Designing a minibinder for a DUF2249 domain-containing protein

The target is a DUF2249 domain-containing protein, possibly shown here as a single domain.

Target sequence: MTDIAETRPHIDVRLIPPPERHPRIFGMLHALPPGAAMLITSDHDPRPLQYHLQSNFSGLFGWEYLEQGPEVWRVAIERLNAAAAVGADTGSNCGCGCGGAH

The binder is a helical miniprotein of 85 residues.

Starting sequence: SLEDEREIERLKREVERIGREVKRRNRREPGSPAFKRFLRRAMETLLEIMYRLERIIRRTKSERAKLLLTKAELLHYQAMMLLKQ

Predicted starting complex, target first:
């Protein structure tokens, strides 16, 4: 199947061993610029990830189901603008967040 | 099968127990050496749970097992992040 309009970063977790799925997902989410989105494809509803984002990053990410099974699930996760985020974390993941210090 | 459903329920209770203990210890003794040892053992247990669930899902397509697998994956990731602190 060809999707020539698709330019958003995409992770197909069906191709990734279980313990590596979430490190890759969060690595990509962290790299999204505000307003950008990434896609996840799965063989099941990734609803626990949705709840995790709502609980731990309230207001930082939007969630949209693009395909809802039964065999294939696809979601888009949008990095919302930082000004709208409650509890946004500057320099997240890294105590030396100066990696982007130029 | 009934055996698969019983196994899923056993694994679910184990995931929930680990999750509660991670939360409790992170509140009481964040970053302690004992907590870090617990996190390493928890990650090993969660890894085994994830692969057992994958086998069950391949055979049965159980929605309960799929949901639990994602929960175990997230908890494993959380434990990994806490261990790196």
């Amino acid at each position: 199947m060809t999707d020539i309009a698709e330019t958003r970063p995409h992770i197909d977790v069906r191709l990734i061993p279980p313990p590596e799925r979430h490190p890759r997902i969060f690595g990509m989410l962290h790299a999204l610029p505000p307003g950008a989105a990434m896609l996840i494809t799965s063989d099941h509803d990734p609803r626990p990830l949705q709840y995790h984002l709502q609980s731990n990053f309230s207001g930082l990410f939007g969630w949209e189901y693009l395909e809802q099974g039964p065999e294939v699930w696809r979601v888009a996760i949008e990095r919302l603008n930082a000004a709208a985020a409650v509890g946004a974390d500057t320099g997240s993941n890294c105590g030396c967040g100066c990696g982007g210090a130029h | 099968s009934l055996e698969d459903e019983r196994e899923i329920e056993r694994l679910k209770r184990e995931v929930e127990r680990i999750g509660r203990e991670v939360k409790r210890r992170n509140r009481r003794e964040p970053g302690s050496p004992a907590f870090k040892r617990f996190l390493r053992r928890a990650m090993e247990t969660l890894l085994e749970i994830m692969y057992r669930l994958e086998r069950i899902i391949r055979r049965t397509k159980s929605e309960r097992a799929k949901l639990l697998l994602t929960k175990a994956e997230l908890l494993h990731y959380q434990a990994m992040m806490l261990l790196k602190q």

The target's site combines helical residues P18, P19, R21, H22, P23, F26, R47, P48, L49 and H52 with a loop running from D43 to P46. All structures and effects described here are computer predictions, and none has been confirmed by experiment.

Each design is made from, and compared with, the best so far, called the parent sequence. Mutated residues belong to the binder, and the residues they touch belong to the target. Binder positions 43 to 54 lie in helix 2, and 66 to 78 in helix 3.

Q: E54 rests on P18, L67 touches P48, and T70 touches P48 while hydrogen-bonding to H44. What follows from combining E54->R, L67->P and T70->I?

A: Predicted binding is greatly reduced, and no reliable complex emerges. Proline disrupts helices and isoleucine cannot make threonine's hydrogen bond, but no single mutation can be blamed.

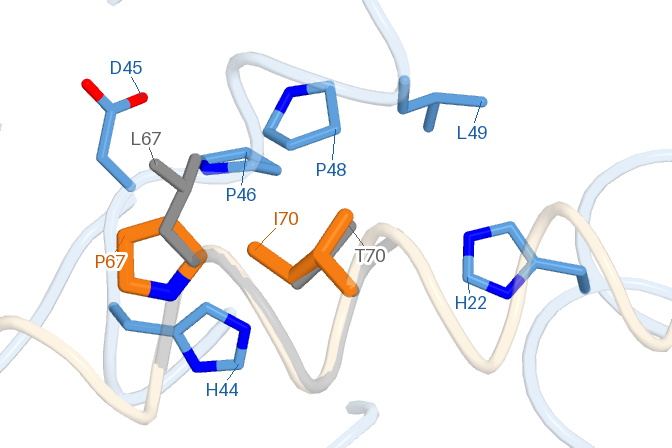
T70->I and L67->P overlaid on the parent's pose near H44 and P48, with old side chains gray, new ones orange and target residues blue. In every panel, a dashed line is a polar contact in that particular model; only those that persist from model to model count as bonds in the text.

Q: What does E54->L do alone, replacing the glutamate beside P18?

A: It is predicted to be very harmful, leaving the binder's placement uncertain. Leucine could suit a proline ring, so the glutamate's charge may matter, perhaps because the target's R21 is nearby.

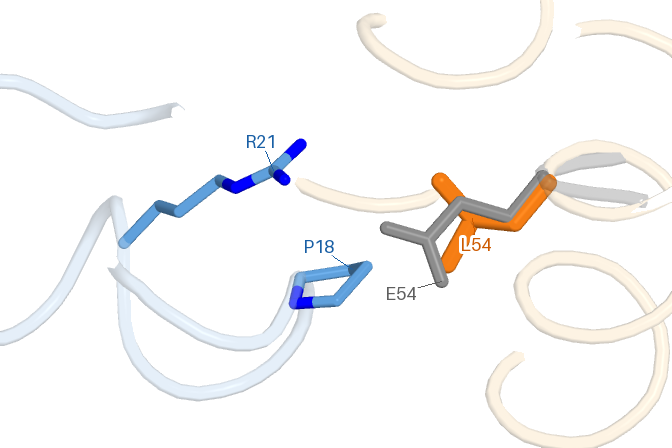
E54->L overlaid on the parent's pose, with P18 and R21.

Q: K66 touches H44 and hydrogen-bonds to the D43 backbone. E73 meets P18 and H22 and forms a salt bridge with R21, while Y77 covers H22, P23 and F26. How does K66->H with E73->D and Y77->V fare?

A: This design ranks far lower and has no dependable pose. All the replacements are shorter and may fail to reach their partners.

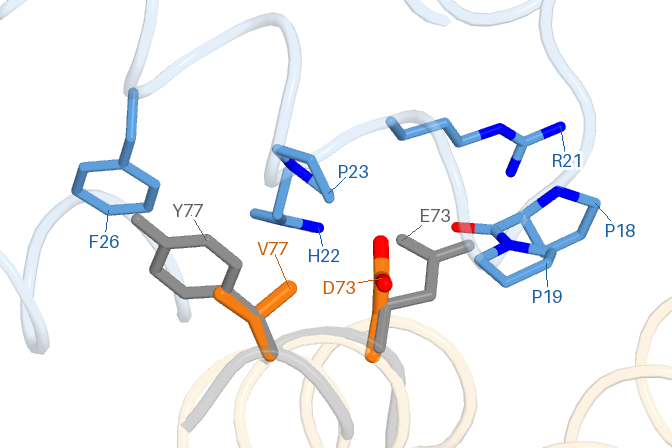
E73->D and Y77->V overlaid on the parent's pose near R21, H22, P23 and F26.

Q: What happens when Y77->Q alone replaces the ring lying against H22, P23 and F26?

A: The mutation is predicted to impair binding severely, and the docking becomes uncertain. A flexible amide probably cannot replace a broad aromatic face against these target rings.

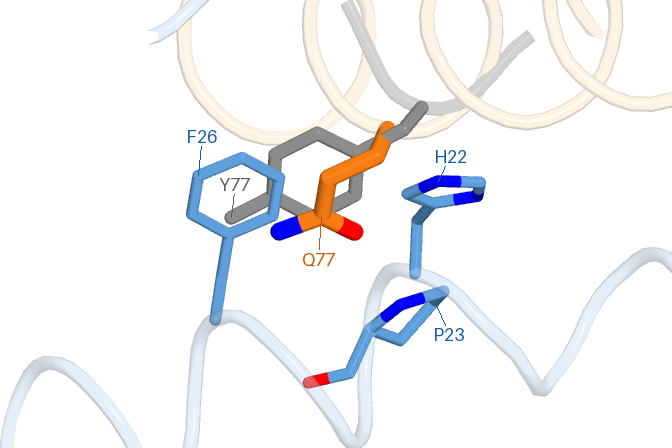
Y77->Q with H22, P23 and F26.

Q: K71 touches P48, E73 pairs with R21, and Y77 covers H22, P23 and F26. What comes of K71->E, E73->Q and Y77->S?

A: Predicted binding is sharply reduced, with no trustworthy pose. Losing the salt bridge and the aromatic ring could both contribute, as could the charge reversal.

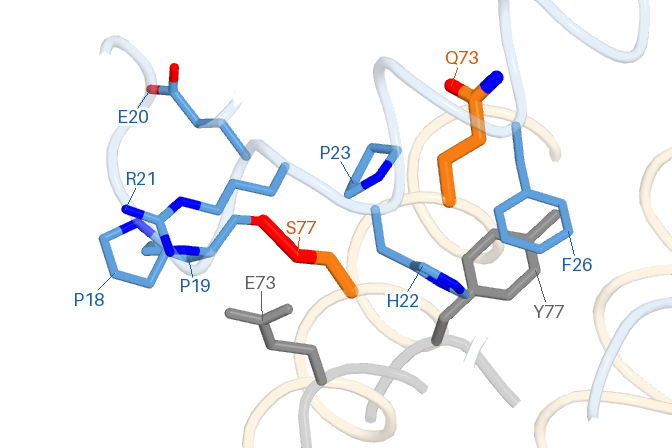
Y77->S and E73->Q with R21, H22, P23 and F26.

Q: E73 lies against P18 and H22 and pairs with R21. What is the effect of E73->I alone?

A: The design is predicted to bind much more weakly and finds no convincing placement. Isoleucine offers nonpolar surface but no charge, suggesting that the salt bridge matters.

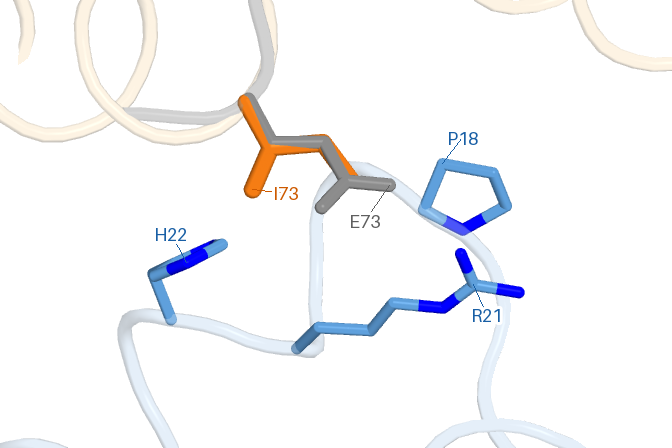
E73->I overlaid on the parent's pose, with P18, R21 and H22.

Q: L47 touches P19, E54 touches P18, and L74 nestles among H22, F26, P48, L49 and H52. How do L47->A, E54->Y and L74->I perform together?

A: They rank far lower, without a reliable complex. The design again loses the glutamate at 54, but the mutations' effects cannot be separated.

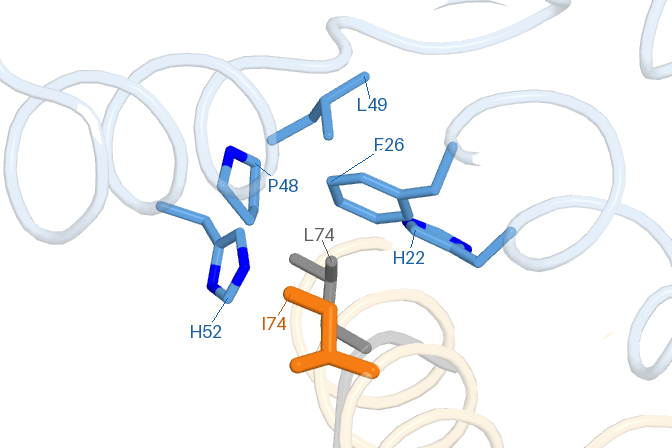
L74->I with H22, F26, P48, L49 and H52.

Q: Y51 leans on P19. What does Y51->V do?

A: It is predicted to be harmful. Valine keeps no lasting contact with the target. That loss need not be the cause, since valine's branching close to the backbone also suits helices poorly.

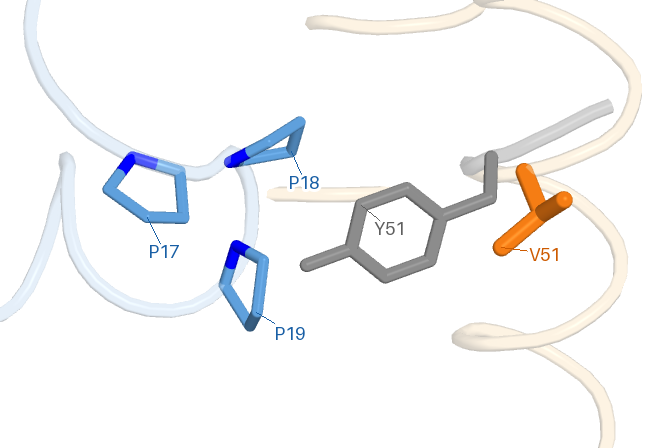
Y51->V with P17, P18 and P19.

Q: What happens when L74->F puts a ring among H22, F26, P48, L49 and H52?

A: Predicted binding is greatly reduced. F74 keeps H22, F26 and H52 but loses P48 and L49, and the binder's K71 also leaves P48. The rigid ring may be too bulky to let helix 3 settle.

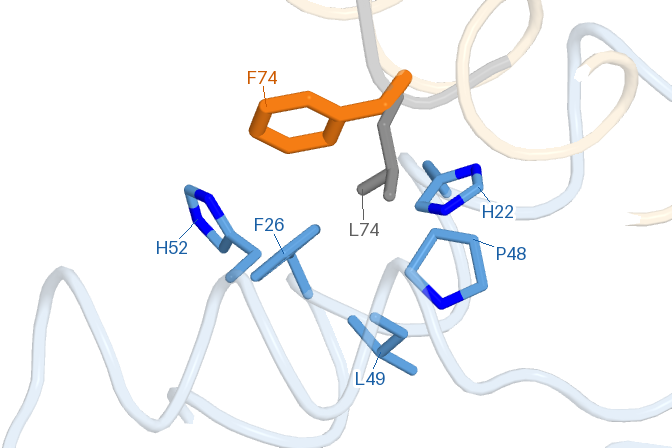
L74->F with H22, F26, P48, L49 and H52.

Q: L47 rests against P19. How does L47->A fare alone?

A: It is predicted to be very harmful. Alanine only grazes P19, so leucine's nonpolar reach probably matters here.

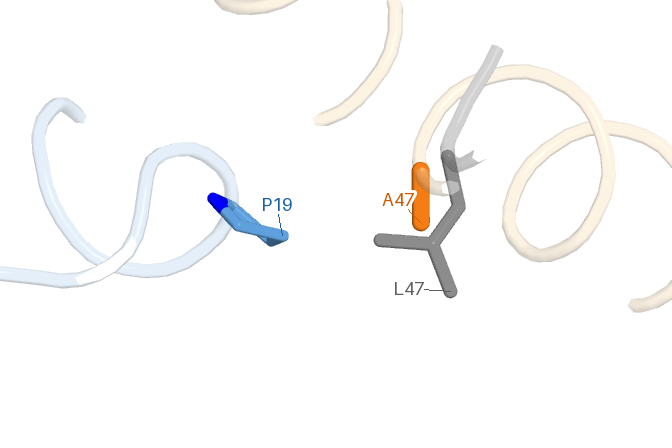
L47->A with P19.

Q: M50 covers P18 and P19, E73 pairs with R21, and L74 sits between H22 and P48. What follows from M50->R, E73->L and L74->H?

A: The design ranks far lower and cannot be placed with confidence. It removes the salt bridge and makes nonpolar contacts polar, and any of these changes could be responsible.

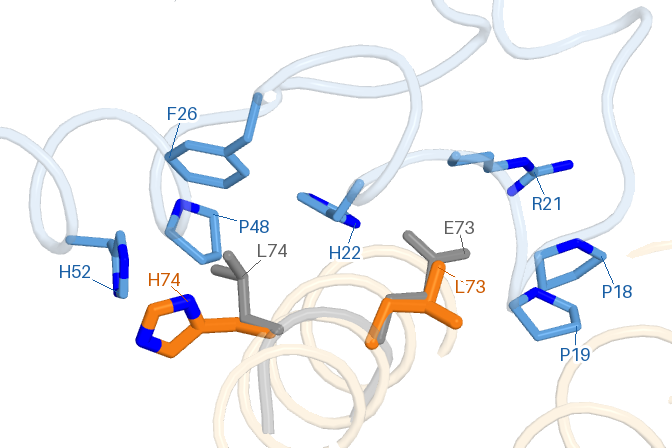
L74->H and E73->L overlaid on the parent's pose near R21, H22, P48 and H52.

Q: What does Y51->E do to the design, replacing the tyrosine against P19?

A: Predicted binding is improved, and this becomes the parent sequence. Like valine, E51 makes no lasting target contact, and the binder's L74 loses touch with L49. The contacts do not explain the gain, though glutamate may suit the helix better than valine does.

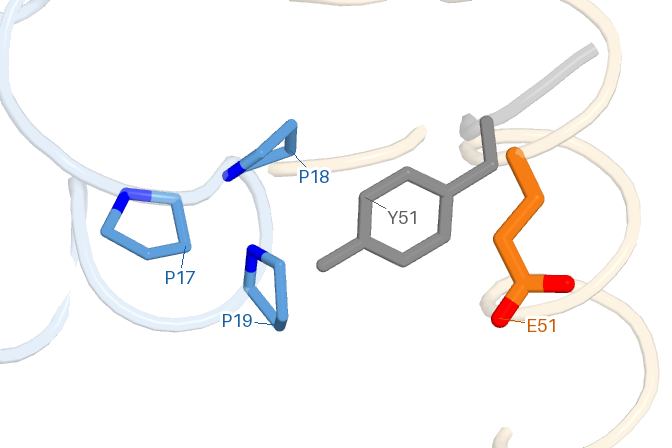
Y51->E with P17, P18 and P19.

Q: In the new parent sequence, M43 has no lasting target contact, T70 hydrogen-bonds to H44 and touches P48, and L74 meets H22 and H52. What comes of M43->L, T70->E and L74->I?

A: The combination is predicted to improve binding, and all three mutations are carried forward. L43 still makes no lasting contact. E70 keeps the H44 hydrogen bond, adds one to the L49 backbone, and lies along H44, P46 and P48. I74 reaches P48 and L49 as well as H22 and H52.

A longer hydrogen-bond acceptor and a snugger nonpolar fit may both help, but neither is tested alone. L74->I also appeared in a design that ranked far lower, which shows how little a combination reveals about each member.

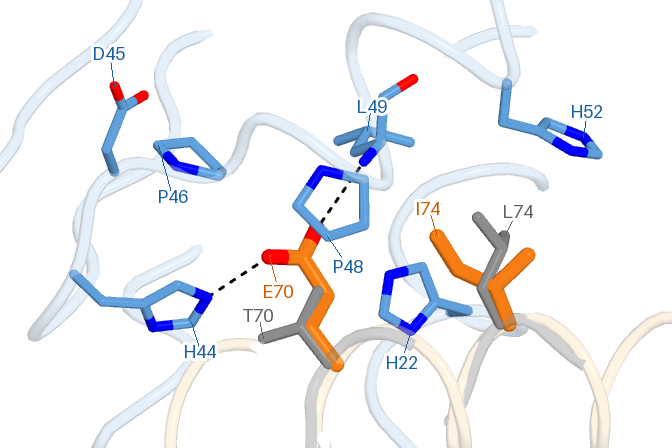
T70->E and L74->I with H22, H44, P46, P48, L49 and H52.

Q: K71 lies against P48. What is the effect of K71->R?

A: Predicted binding is essentially unchanged, so the parent sequence keeps lysine. Arginine also touches P48, probably because both offer a long, positively charged side chain with a nonpolar stem.

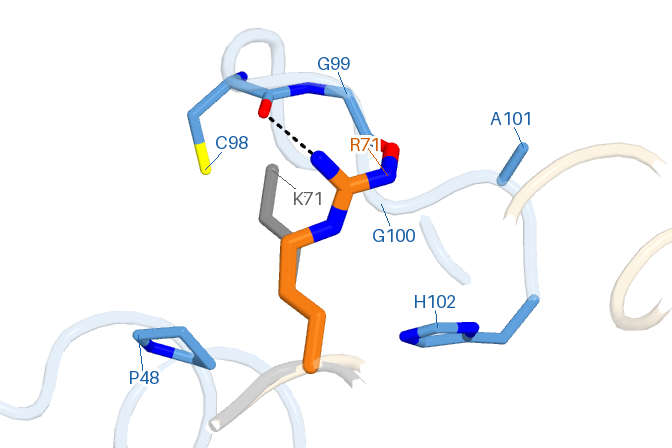
K71->R, with the parent overlaid on the new pose, near P48 and target residues C98 to H102.

Q: K66 touches D43 and H44 and hydrogen-bonds to the D43 backbone. How does K66->D fare?

A: The design is predicted to bind much more weakly. D66 still touches H44, but the hydrogen bond is gone and its negative charge sits near D43. Repulsion likely outweighs the new contacts that the binder's E70 and E73 make with H22.

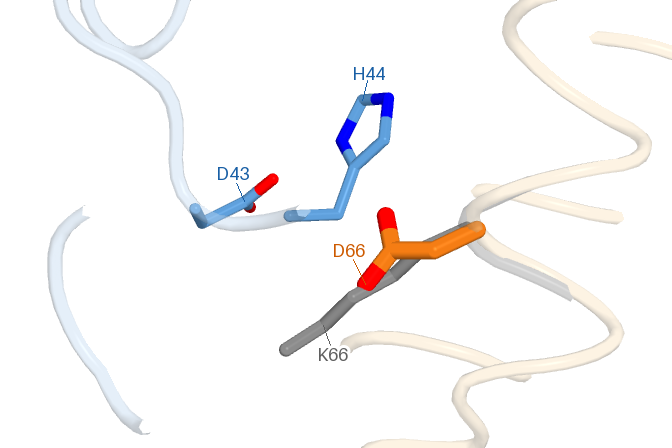
K66->D with D43 and H44.

Q: E54 touches P18, E70 hydrogen-bonds to H44 and the L49 backbone, and E73 pairs with R21. What do E54->D, E70->W and E73->I do together?

A: They are predicted to impair binding severely, leaving no dependable pose. E73->I was already very harmful in an earlier prediction, and tryptophan may add crowding, but the individual shares are unknown.

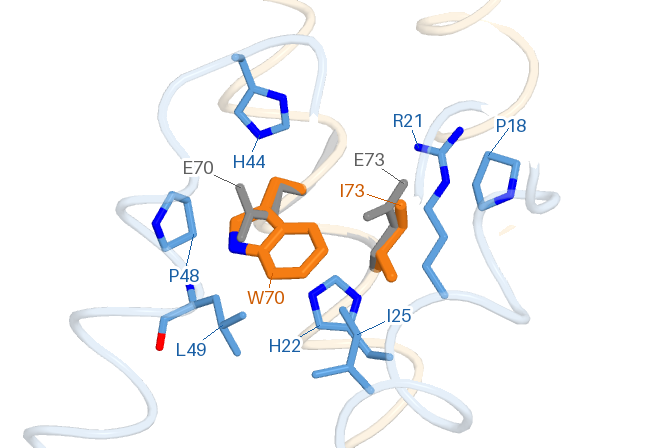
E70->W and E73->I overlaid on the parent's pose near R21, H22, H44 and L49.

Q: What happens when E73->K replaces the glutamate that touches P18 and H22 and pairs with R21?

A: The design ranks far lower, and its docking is uncertain. Lysine would bring positive charge toward R21. Together with the isoleucine result, this suggests a need for an acidic partner.

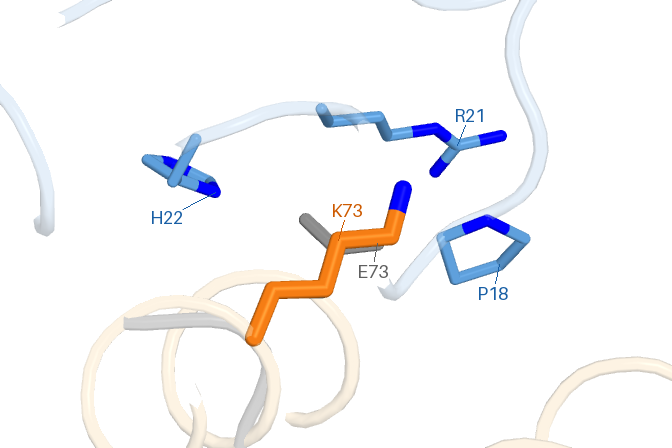
E73->K overlaid on the parent's pose, with P18, R21 and H22.

Q: What does K66->E do in place of the lysine that touches H44 and bonds to the D43 backbone?

A: Predicted binding is again greatly reduced. E66 keeps H44, and the binder's E73 gains a hydrogen bond to H22, but an acid once more faces D43. Since both acids fare poorly, charge seems more important than length.

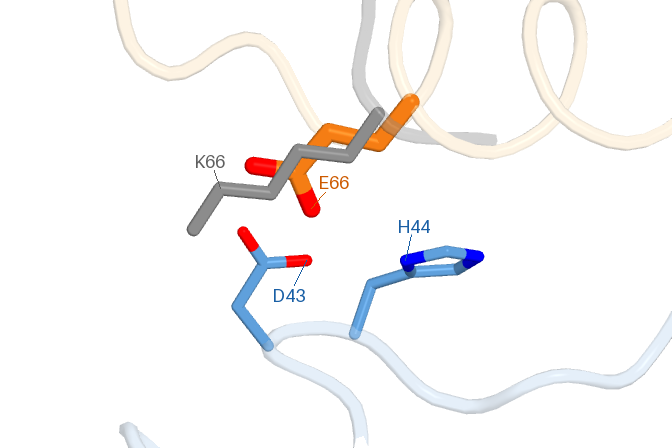
K66->E with D43 and H44.

Q: I74 contacts H22, P48, L49 and H52. What is the effect of I74->M?

A: It is predicted to be harmless, with no clear gain, so isoleucine stays. M74 trades P48 for F26, and the binder's Q78 loses H52. Flexible methionine seems to adapt where rigid phenylalanine did not.

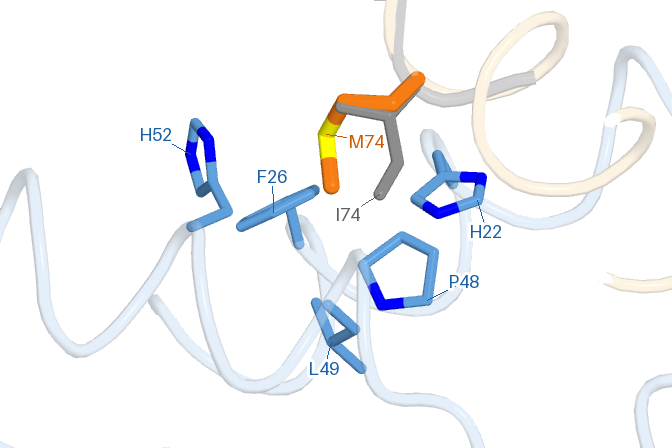
I74->M with H22, F26, P48, L49 and H52.

The best design overall carries M43->L, Y51->E, T70->E and L74->I. It ranks far higher than the starting design, and its interface is predicted with confidence.

Final sequence: SLEDEREIERLKREVERIGREVKRRNRREPGSPAFKRFLRRALETLLEIMERLERIIRRTKSERAKLLLEKAEILHYQAMMLLKQ

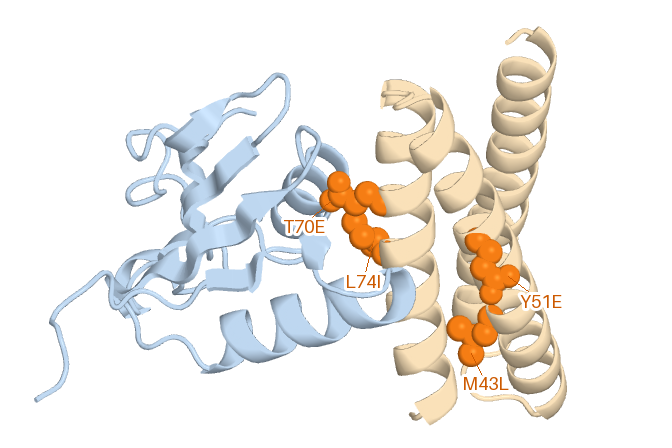
The final complex, with the target pale blue, the binder pale orange and side chains that differ from the start as orange spheres.

On helix 3, the predictions favor lysine at 66 beside the target's D43, glutamate at 73 facing R21, and tyrosine at 77 over H22, P23 and F26. Position 74 suits an aliphatic side chain such as isoleucine or methionine, and 71 accepts lysine or arginine. Glutamate at 70 hydrogen-bonds to H44 and the L49 backbone, although its benefit appears only in combination.

On helix 2, they favor leucine at 47 against P19 and glutamate at 54 beside P18, with M50 covering both prolines but never tested alone. Position 51 does best as glutamate, without lasting target contact. The predictions argue against acids at 66, losing the negative charge at 54 or 73, alanine at 47, valine at 51, phenylalanine at 74 and removing the ring at 77.